# Substitutions in a helical minibinder against a Nocardia ESAT-6-like protein

The target is an ESAT-6-like protein from Nocardia.

Target sequence: MVAVDKEVAVKAQSHMADVVASVKGILSKITDRVDSSKGSFQGEAAGAFQTAAQSWDDEAQRLNKALDEFQEKVGQGTNVFEHTDIASKDDFTKALTNLG

Starting binder sequence: SRKKLLRELKNEEKQLISKAKQLRMYVDIHIEKLKKISDKEAAERKRKMLLKAVNRVENRELKRLREIIKIIAN

Predicted complex (target, then binder):
């Protein structure tokens, strides 16, 4: 019976997609707060803050791209589950329950 | 205010760490299931791909972001 194993694999992929979306949302919140705070600094502190904010923007872009690539790879891995006999529904179900 | 910014950054950083741990946990679940499939070459390719991807997220990109948050907070 393969239909149940496929459903469990799709649920795990959906949970990973939810986590990725949450990370991207957190990155966006931090970016907004940093951008809105740039005017609160003066003198040398403003320059240092602006440099750190630019580093944040650059690295947040890199993480967003890494997350996109991760999701693409997970989707390709779901095809592997669909074409193979994945034996245990219980292990996925137990892990999902522990998260929830 | 600056105090409010620092508090919000710390809260969001905590959430990032938690989400990275969750992502790693889901990857570990997938890798454990890969041990049970009959195509061992496909399983090993998939395992390596998932480990590389999650390690980049958790141990490289997130680590760099945390260093930047520390600079901003100070």
């Amino acid at each position: 019976m393969v239909a149940v194993d496929k459903e469990v694999a799709v649920k795990a992929q959906s949970h990973m997609a939810d986590v990725v979306a949450s990370v991207k949302g957190i990155l966006s919140k931090i970016t907004d707060r940093v951008d809105s705070s740039k005017g609160s600094f003066q003198g040398e502190a403003a320059g240092a803050f602006q440099t750190a904010a630019q580093s944040w923007d650059d690295e947040a872009q890199r993480l967003n791209k890494a997350l996109d690539e991760f999701q693409e790879k997970v989707g390709q891995g779901t095809n592997v589950f669909e074409h193979t006999d994945i034996a245990s529904k219980d292990d996925f179900t137990k892990a999902l329950t522990n998260l929830g | 205010s600056r105090k409010k910014l620092l508090r919000e950054l710390k809260n969001e950083e905590k959430q990032l760490i938690s989400k990275a741990k969750q992502l790693r946990m889901y990857v570990d679940i997938h890798i454990e299931k890969l041990k049970k499939i009959s195509d061992k070459e496909a399983a090993e390719r998939k395992r390596k791909m998932l480990l590389k991807a999650v390690n980049r997220v958790e141990n490289r990109e997130l680590k760099r972001l945390r260093e930047i948050i520390k600079i901003i907070a100070n």

All structures and binding outcomes described here are computed predictions, not laboratory measurements.

## Contacts along both binder helices

The first variant carries Leu65Tyr in the binder's second helix, where the leucine rests against target Trp56, Glu59 and Leu63. It scores level with the starting design, which remains the running best. The tyrosine keeps target Trp56 and reaches Ile30 as the binder shifts, suggesting that a ring can be accommodated here without net benefit.

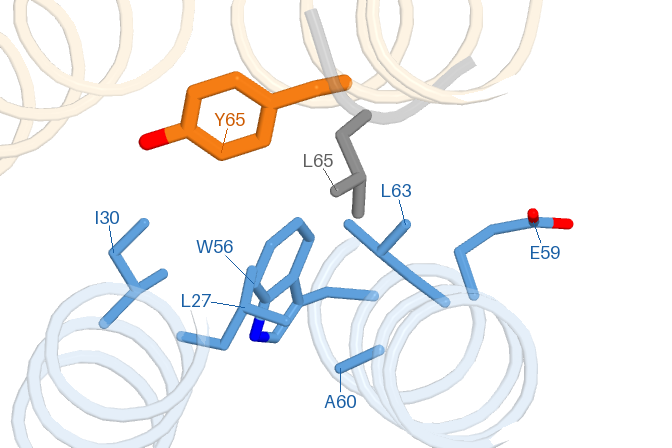
Leu65Tyr, with the old side chain in gray, the new one in orange, and target residues including Ile30, Trp56 and Leu63 in blue. Dashes in these pictures mark polar contacts in a single prediction; a bond that most other predictions lack is treated as absent in the text.

Arg56Ile replaces a second-helix arginine that lies against target Ala66 and forms a salt bridge with Glu69. The variant scores below the running best and is set aside. The isoleucine meets target Glu59 in a shifted pose, and binder Leu16 and Leu23 lose target Leu27 and Phe70, respectively. The charge pair may help align the helices in this design.

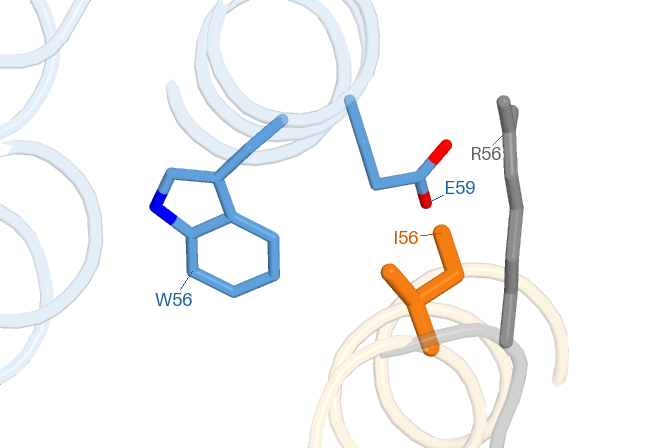
Arg56Ile beside target Trp56 and Glu59.

In the first helix, Gln22Lys changes a residue that touches target Val19. The prediction is essentially unchanged, and the glutamine stays. The lysine only grazes that valine, which binder Lys19 also loses, so these contacts probably contribute little.

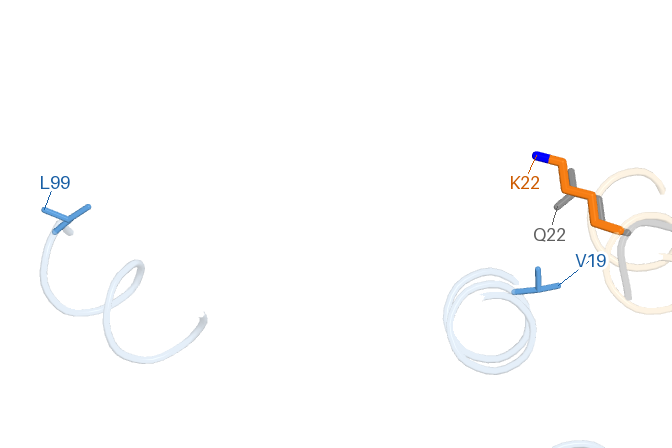
Gln22Lys with target Val19 and Leu99.

## The N-terminal half of the first helix

Leu5Tyr alters a leucine seated among target Arg33, Ser37 and Phe49. The result is a large predicted loss, and the substitution is dropped. The variant cannot be placed on the target with confidence, so its contacts are unknown. One possibility is that the rigid ring is too bulky for this site.

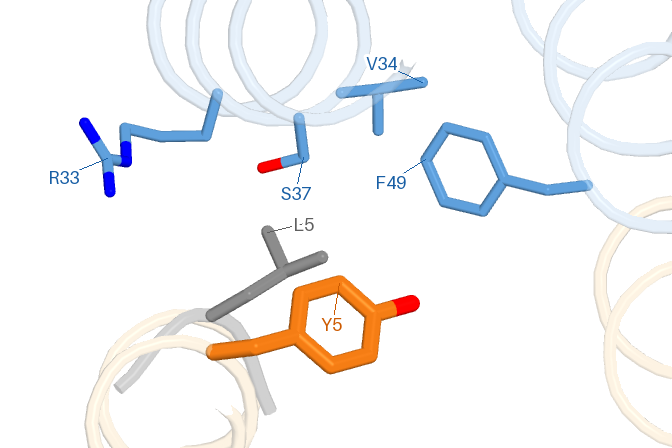
Leu5Tyr overlaid on the earlier pose, with target Arg33, Val34, Ser37 and Phe49.

One turn along, Leu9Pro replaces a leucine in contact with target Ile30. This variant scores far below the running best and is not kept. The proline merely brushes target Arg33, which binder Leu5 no longer touches. Proline lacks the backbone amide hydrogen that a helix uses, so it likely disturbs the helix as well as removing a hydrophobic contact.

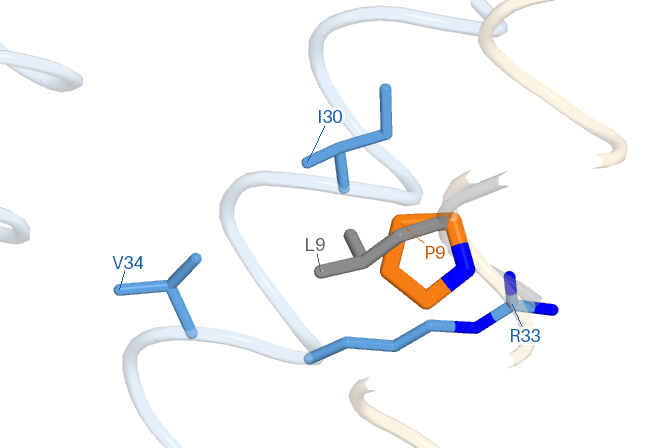
Leu9Pro near target Ile30, Arg33 and Val34.

Glu12Val changes a glutamate that stretches across target Ile26, Lys29 and Ile30. It underperforms by a wide margin in silico, so the glutamate is retained. No reliable pose emerges to explain the result. Valine is shorter, less favorable in helices and unable to complement nearby positive charges, any of which could matter.

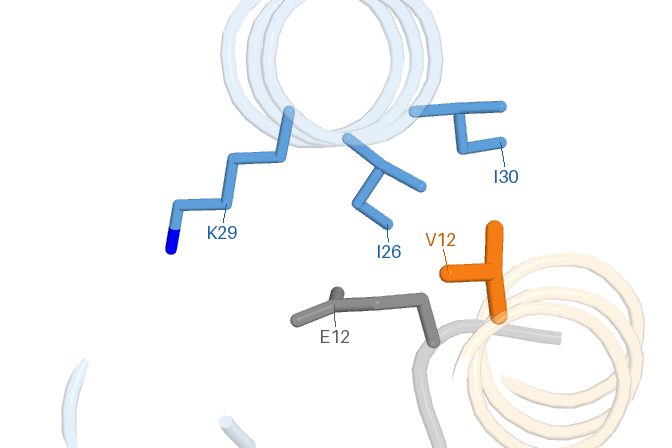
Glu12Val with target Ile26, Lys29 and Ile30.

Lys19Gln removes the charge from a side chain lying along target Val19, Ser22 and Val23. The variant ties with the running best and does not replace it. Glutamine still reaches target Ser22 and Val23, which suggests that the charge is dispensable.

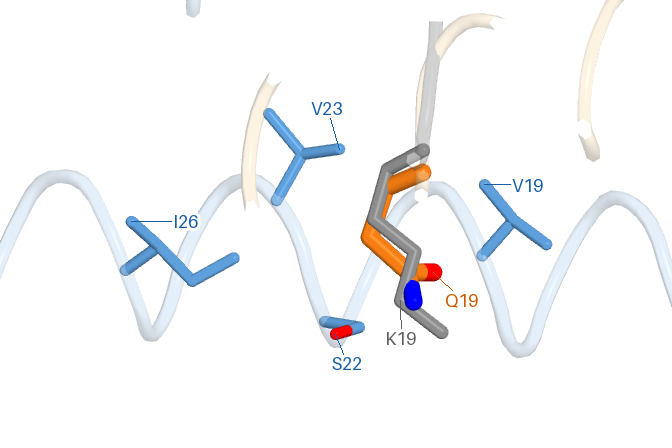
Lys19Gln alongside target Val19, Ser22, Val23 and Ile26.

Gln15Ile puts a hydrophobic residue where glutamine touches target Ile26. There is no appreciable predicted change, and the running best stands. The isoleucine meets the same target residue and finds no further partner, perhaps because the position is too peripheral to reward a nonpolar group.

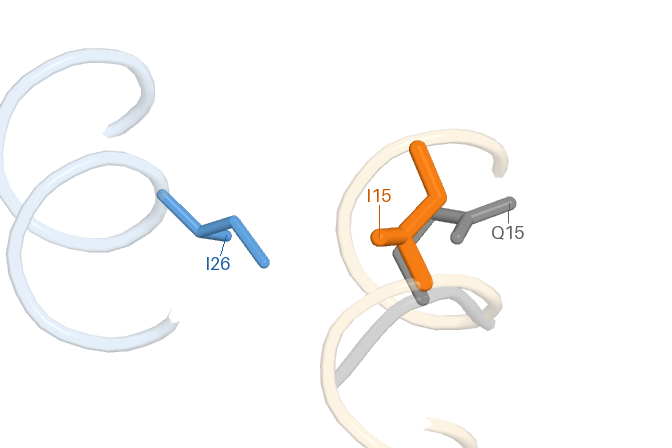
Gln15Ile next to target Ile26.

## The second helix and the binder's termini

Ile68Asp introduces a negative charge late in the second helix, where isoleucine sits against target Ser55, Trp56 and Glu59. The variant scores below the running best and is discarded. The binder adopts a different pose in which the aspartate has no consistent partner. A short acid is probably a poor match for a tryptophan ring flanked by a glutamate.

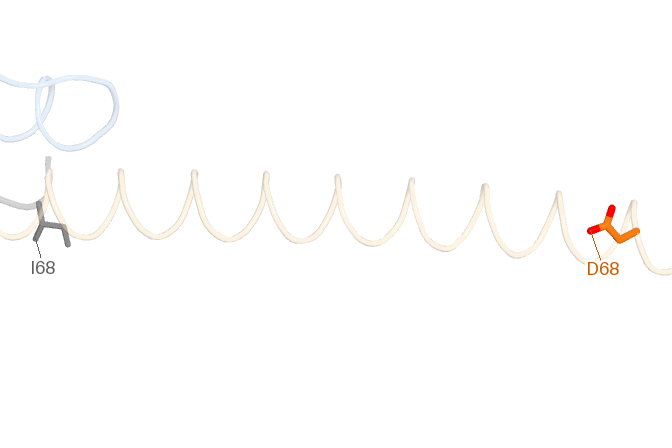
Ile68Asp, with no target residue close enough to be drawn.

Arg56Leu returns to the arginine that contacts target Ala66 and pairs with Glu69. The outcome is a predicted loss, and the arginine stays. Leucine settles on target Leu63 as the pose shifts, while binder Leu16 and Leu23 lose target Leu27 and Met16, respectively. Both hydrophobic replacements thus cost first-helix packing, consistent with a positioning role for the arginine.

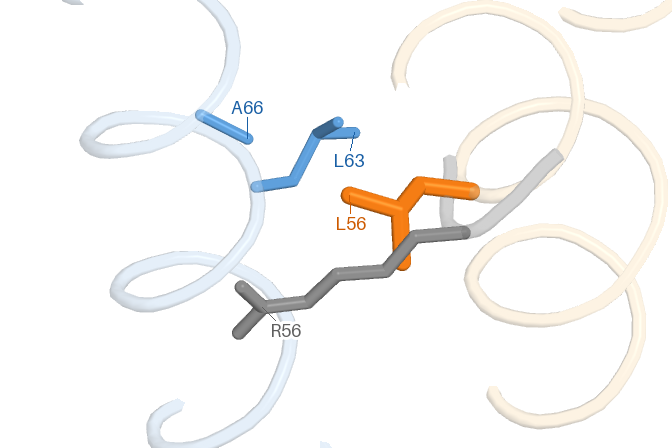
Arg56Leu beside target Leu63 and Ala66.

Leu5Lys places a positive charge at the first-helix site bordered by target Arg33, Ser37 and Phe49. It scores far below the running best and is rejected. The modelled placement is too uncertain to give contacts, though repulsion from target Arg33 is a plausible cause.

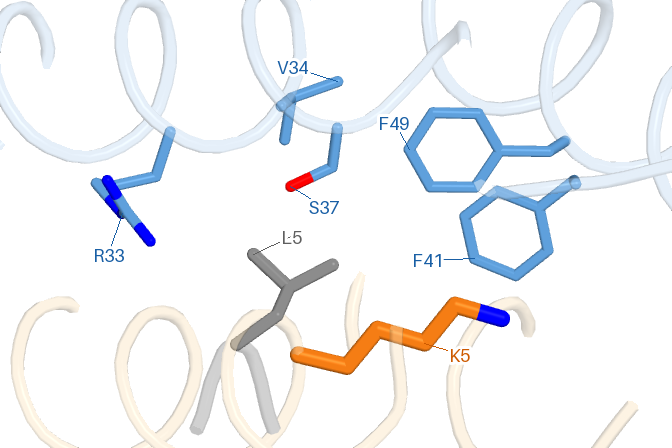
Leu5Lys overlaid on the earlier pose, with target Arg33, Ser37, Phe41 and Phe49.

Near the binder's C-terminus, Ile72Asn replaces an isoleucine that leans on target Phe49 and Ala52. The predicted loss is large, and the isoleucine is kept. No dependable pose is obtained, but a polar amide would be expected to cover this nonpolar patch poorly.

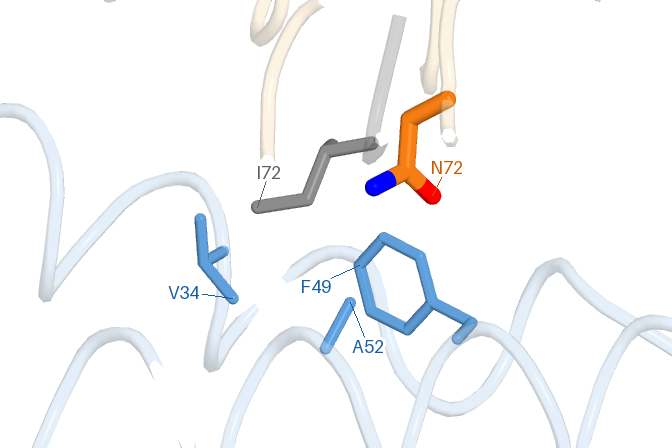
Ile72Asn overlaid on the earlier pose, with target Val34, Phe49 and Ala52.

Leu5Gln exchanges the leucine beside target Arg33, Ser37 and Phe49 for a neutral amide. The variant performs on a par with the running best, which is still the starting design. Glutamine gives up the leucine's packing but hydrogen-bonds to target Arg33, and binder Glu12 gains a salt bridge to the same arginine. These polar contacts may offset the lost packing.

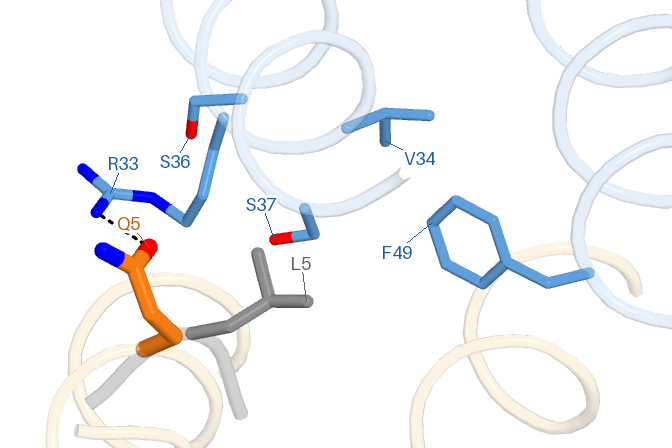
Leu5Gln among target Arg33, Ser37 and Phe49.

## The central interface and the helix-turn end

Ala53Asn enlarges a small second-helix residue that faces target Phe70. The variant outperforms the starting design in silico and becomes the running best. Asparagine touches target Ala66 and Leu67 as well as Phe70, and the pose shifts. Binder His30 now hydrogen-bonds to the backbone of target Ala9, binder Ile37 reaches target Lys6, and binder Arg56 pairs with target Glu59. Some contacts disappear, including that of binder Val27 with target Phe70. The gain may reflect both fuller local packing and the reseating of the binder.

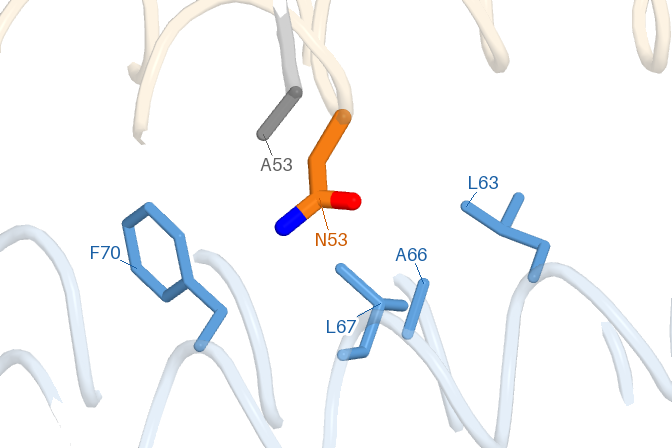
Ala53Asn with target Leu63, Ala66, Leu67 and Phe70.

On this new background, Ile29Ser shortens a first-helix residue that covers target Ala12. It scores far below the running best and is not carried forward. Serine scarcely reaches the alanine, the pose moves, and binder Asn53 loses target Ala66. Because alanine projects so little, the binder probably has to supply the nonpolar bulk here.

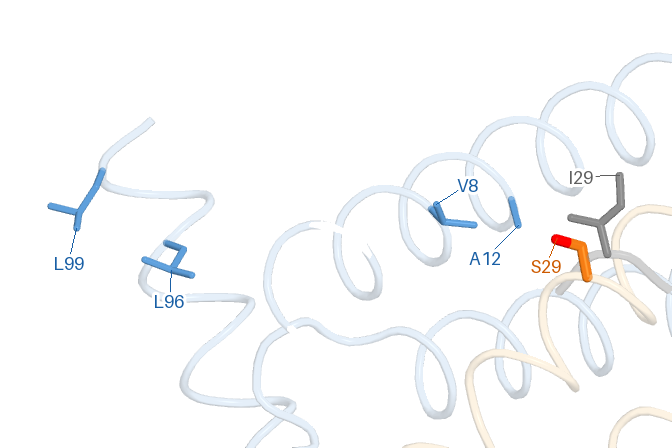
Ile29Ser near target Val8, Ala12, Leu96 and Leu99.

Glu61Ala trims a second-helix glutamate that lies among target Leu27, Trp56, Glu59, Ala60 and Leu63 and hydrogen-bonds to the Ala60 backbone. This brings a predicted gain, and the variant, which retains Asn53, becomes the running best. Alanine makes only glancing contact with target Leu27, Trp56 and Leu63, but binder Leu9, Val27 and Leu50 pick up target Val34, Phe70 and Lys73, respectively. The likely benefit is the removal of a carboxylate from a largely hydrophobic site next to another acid, where its contacts did not repay the cost of burial.

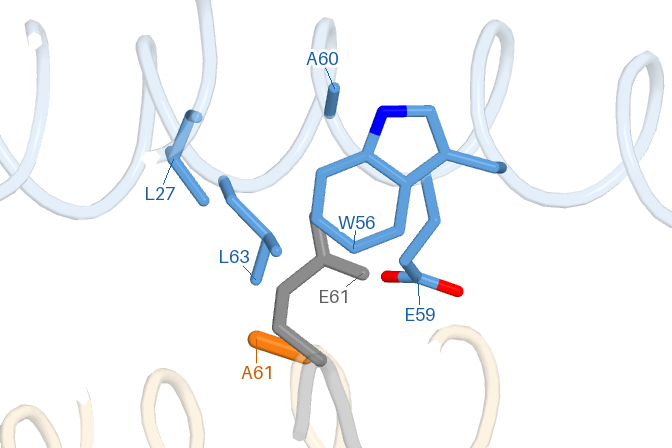
Glu61Ala among target Leu27, Trp56, Glu59, Ala60 and Leu63.

Leu16Phe adds an aromatic ring in the first helix, where leucine now touches only target Ile26. The variant scores about the same as the running best and is not adopted. Phenylalanine extends to target Val23 and Leu27, while binder Arg64 comes close to the similarly charged target Arg62. The two effects may cancel.

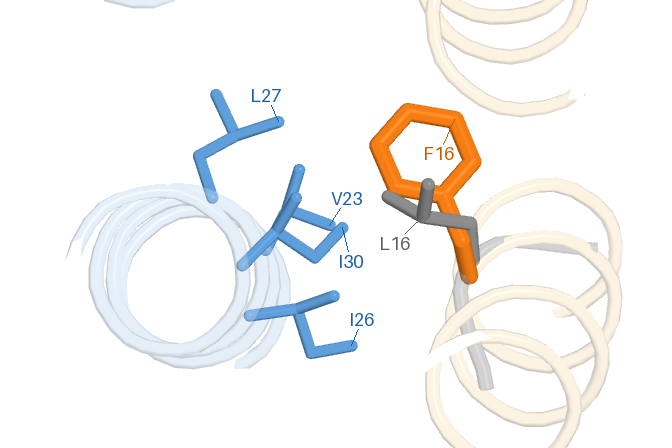
Leu16Phe against target Val23, Ile26, Leu27 and Ile30.

Late in the first helix, Lys33Met replaces a lysine that runs along target Asp5, Val8 and Ala9 and forms a salt bridge with the aspartate. It underperforms the running best in silico and is dropped. Methionine keeps target Val8 and turns to Phe81. Binder His30 and Lys46 lose their hydrogen bonds to the target backbone at Ala9 and Val74, and binder Ile37 leaves target Lys6. The methionine's new packing may be what unsettles these neighbors.

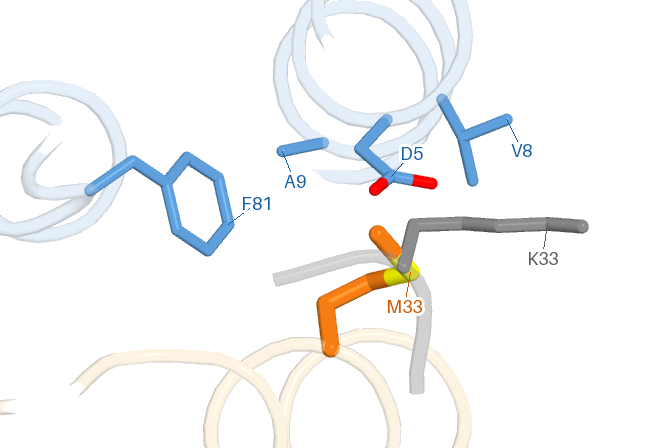
Lys33Met with target Asp5, Val8, Ala9 and Phe81.

Lys33Ala cuts the same lysine, with its salt bridge to target Asp5, back to a methyl group. The outcome is neutral, leaving the running best in place. Alanine still touches target Val8 and Ala9, and the neighboring hydrogen bonds survive. The salt bridge therefore appears dispensable, and the loss with methionine more likely stems from the rearrangement around it.

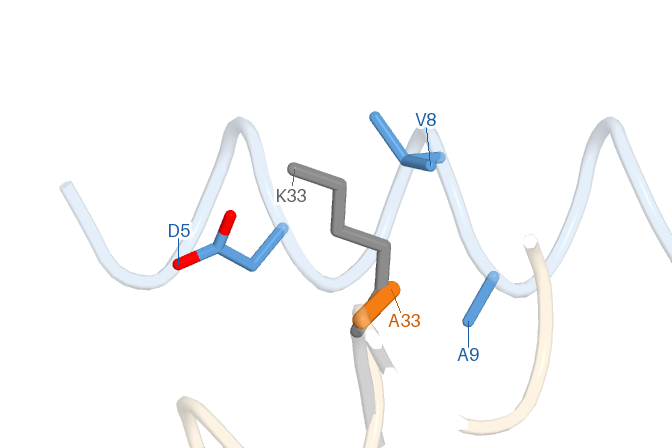
Lys33Ala beside target Asp5, Val8 and Ala9.

## The complete interface

The best design overall is Ala53Asn/Glu61Ala. It scores far above the starting design, and its interface is predicted with confidence.

Final binder sequence: SRKKLLRELKNEEKQLISKAKQLRMYVDIHIEKLKKISDKEAAERKRKMLLKNVNRVENRALKRLREIIKIIAN

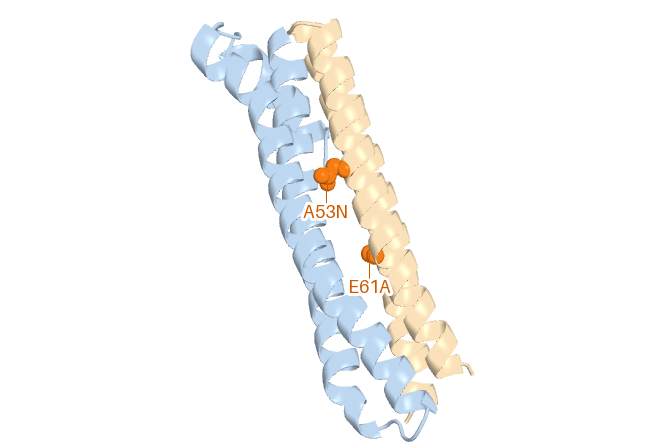
The final complex, with the target in pale blue, the binder in pale orange, and the Ala53Asn/Glu61Ala side chains as orange spheres.

The predictions favor a binder whose helices cover the target's long hydrophobic face from end to end. At one end, this means aliphatic side chains at binder positions 9, 68 and 72, against target Ile30, Val34, Phe49 and Trp56. Toward the other, it means nonpolar bulk at binder position 29, over target Ala12. Between them, binder Leu23, Tyr26 and Val27 cover target Met16, Val19 and Phe70 in the model, although no variant tests them.

In the second helix, the predictions prefer asparagine to alanine at position 53, by target Phe70, and a small, uncharged residue to glutamate at 61. Elsewhere in the binder, they favor glutamate over valine at 12 and accept leucine or glutamine at 5 and lysine or alanine at 33. Arginine at 56 is preferred to isoleucine or leucine in the starting design, though it is not among the final contacts. Positions 15, 16, 19, 22 and 65 tolerate the substitutions tried without benefiting.

The binder features to avoid, on these predictions, are acids at 61 or 68 near target Trp56 and Glu59, proline at 9, tyrosine or lysine at 5, methionine at 33, and small polar residues in place of the isoleucines at 29 and 72.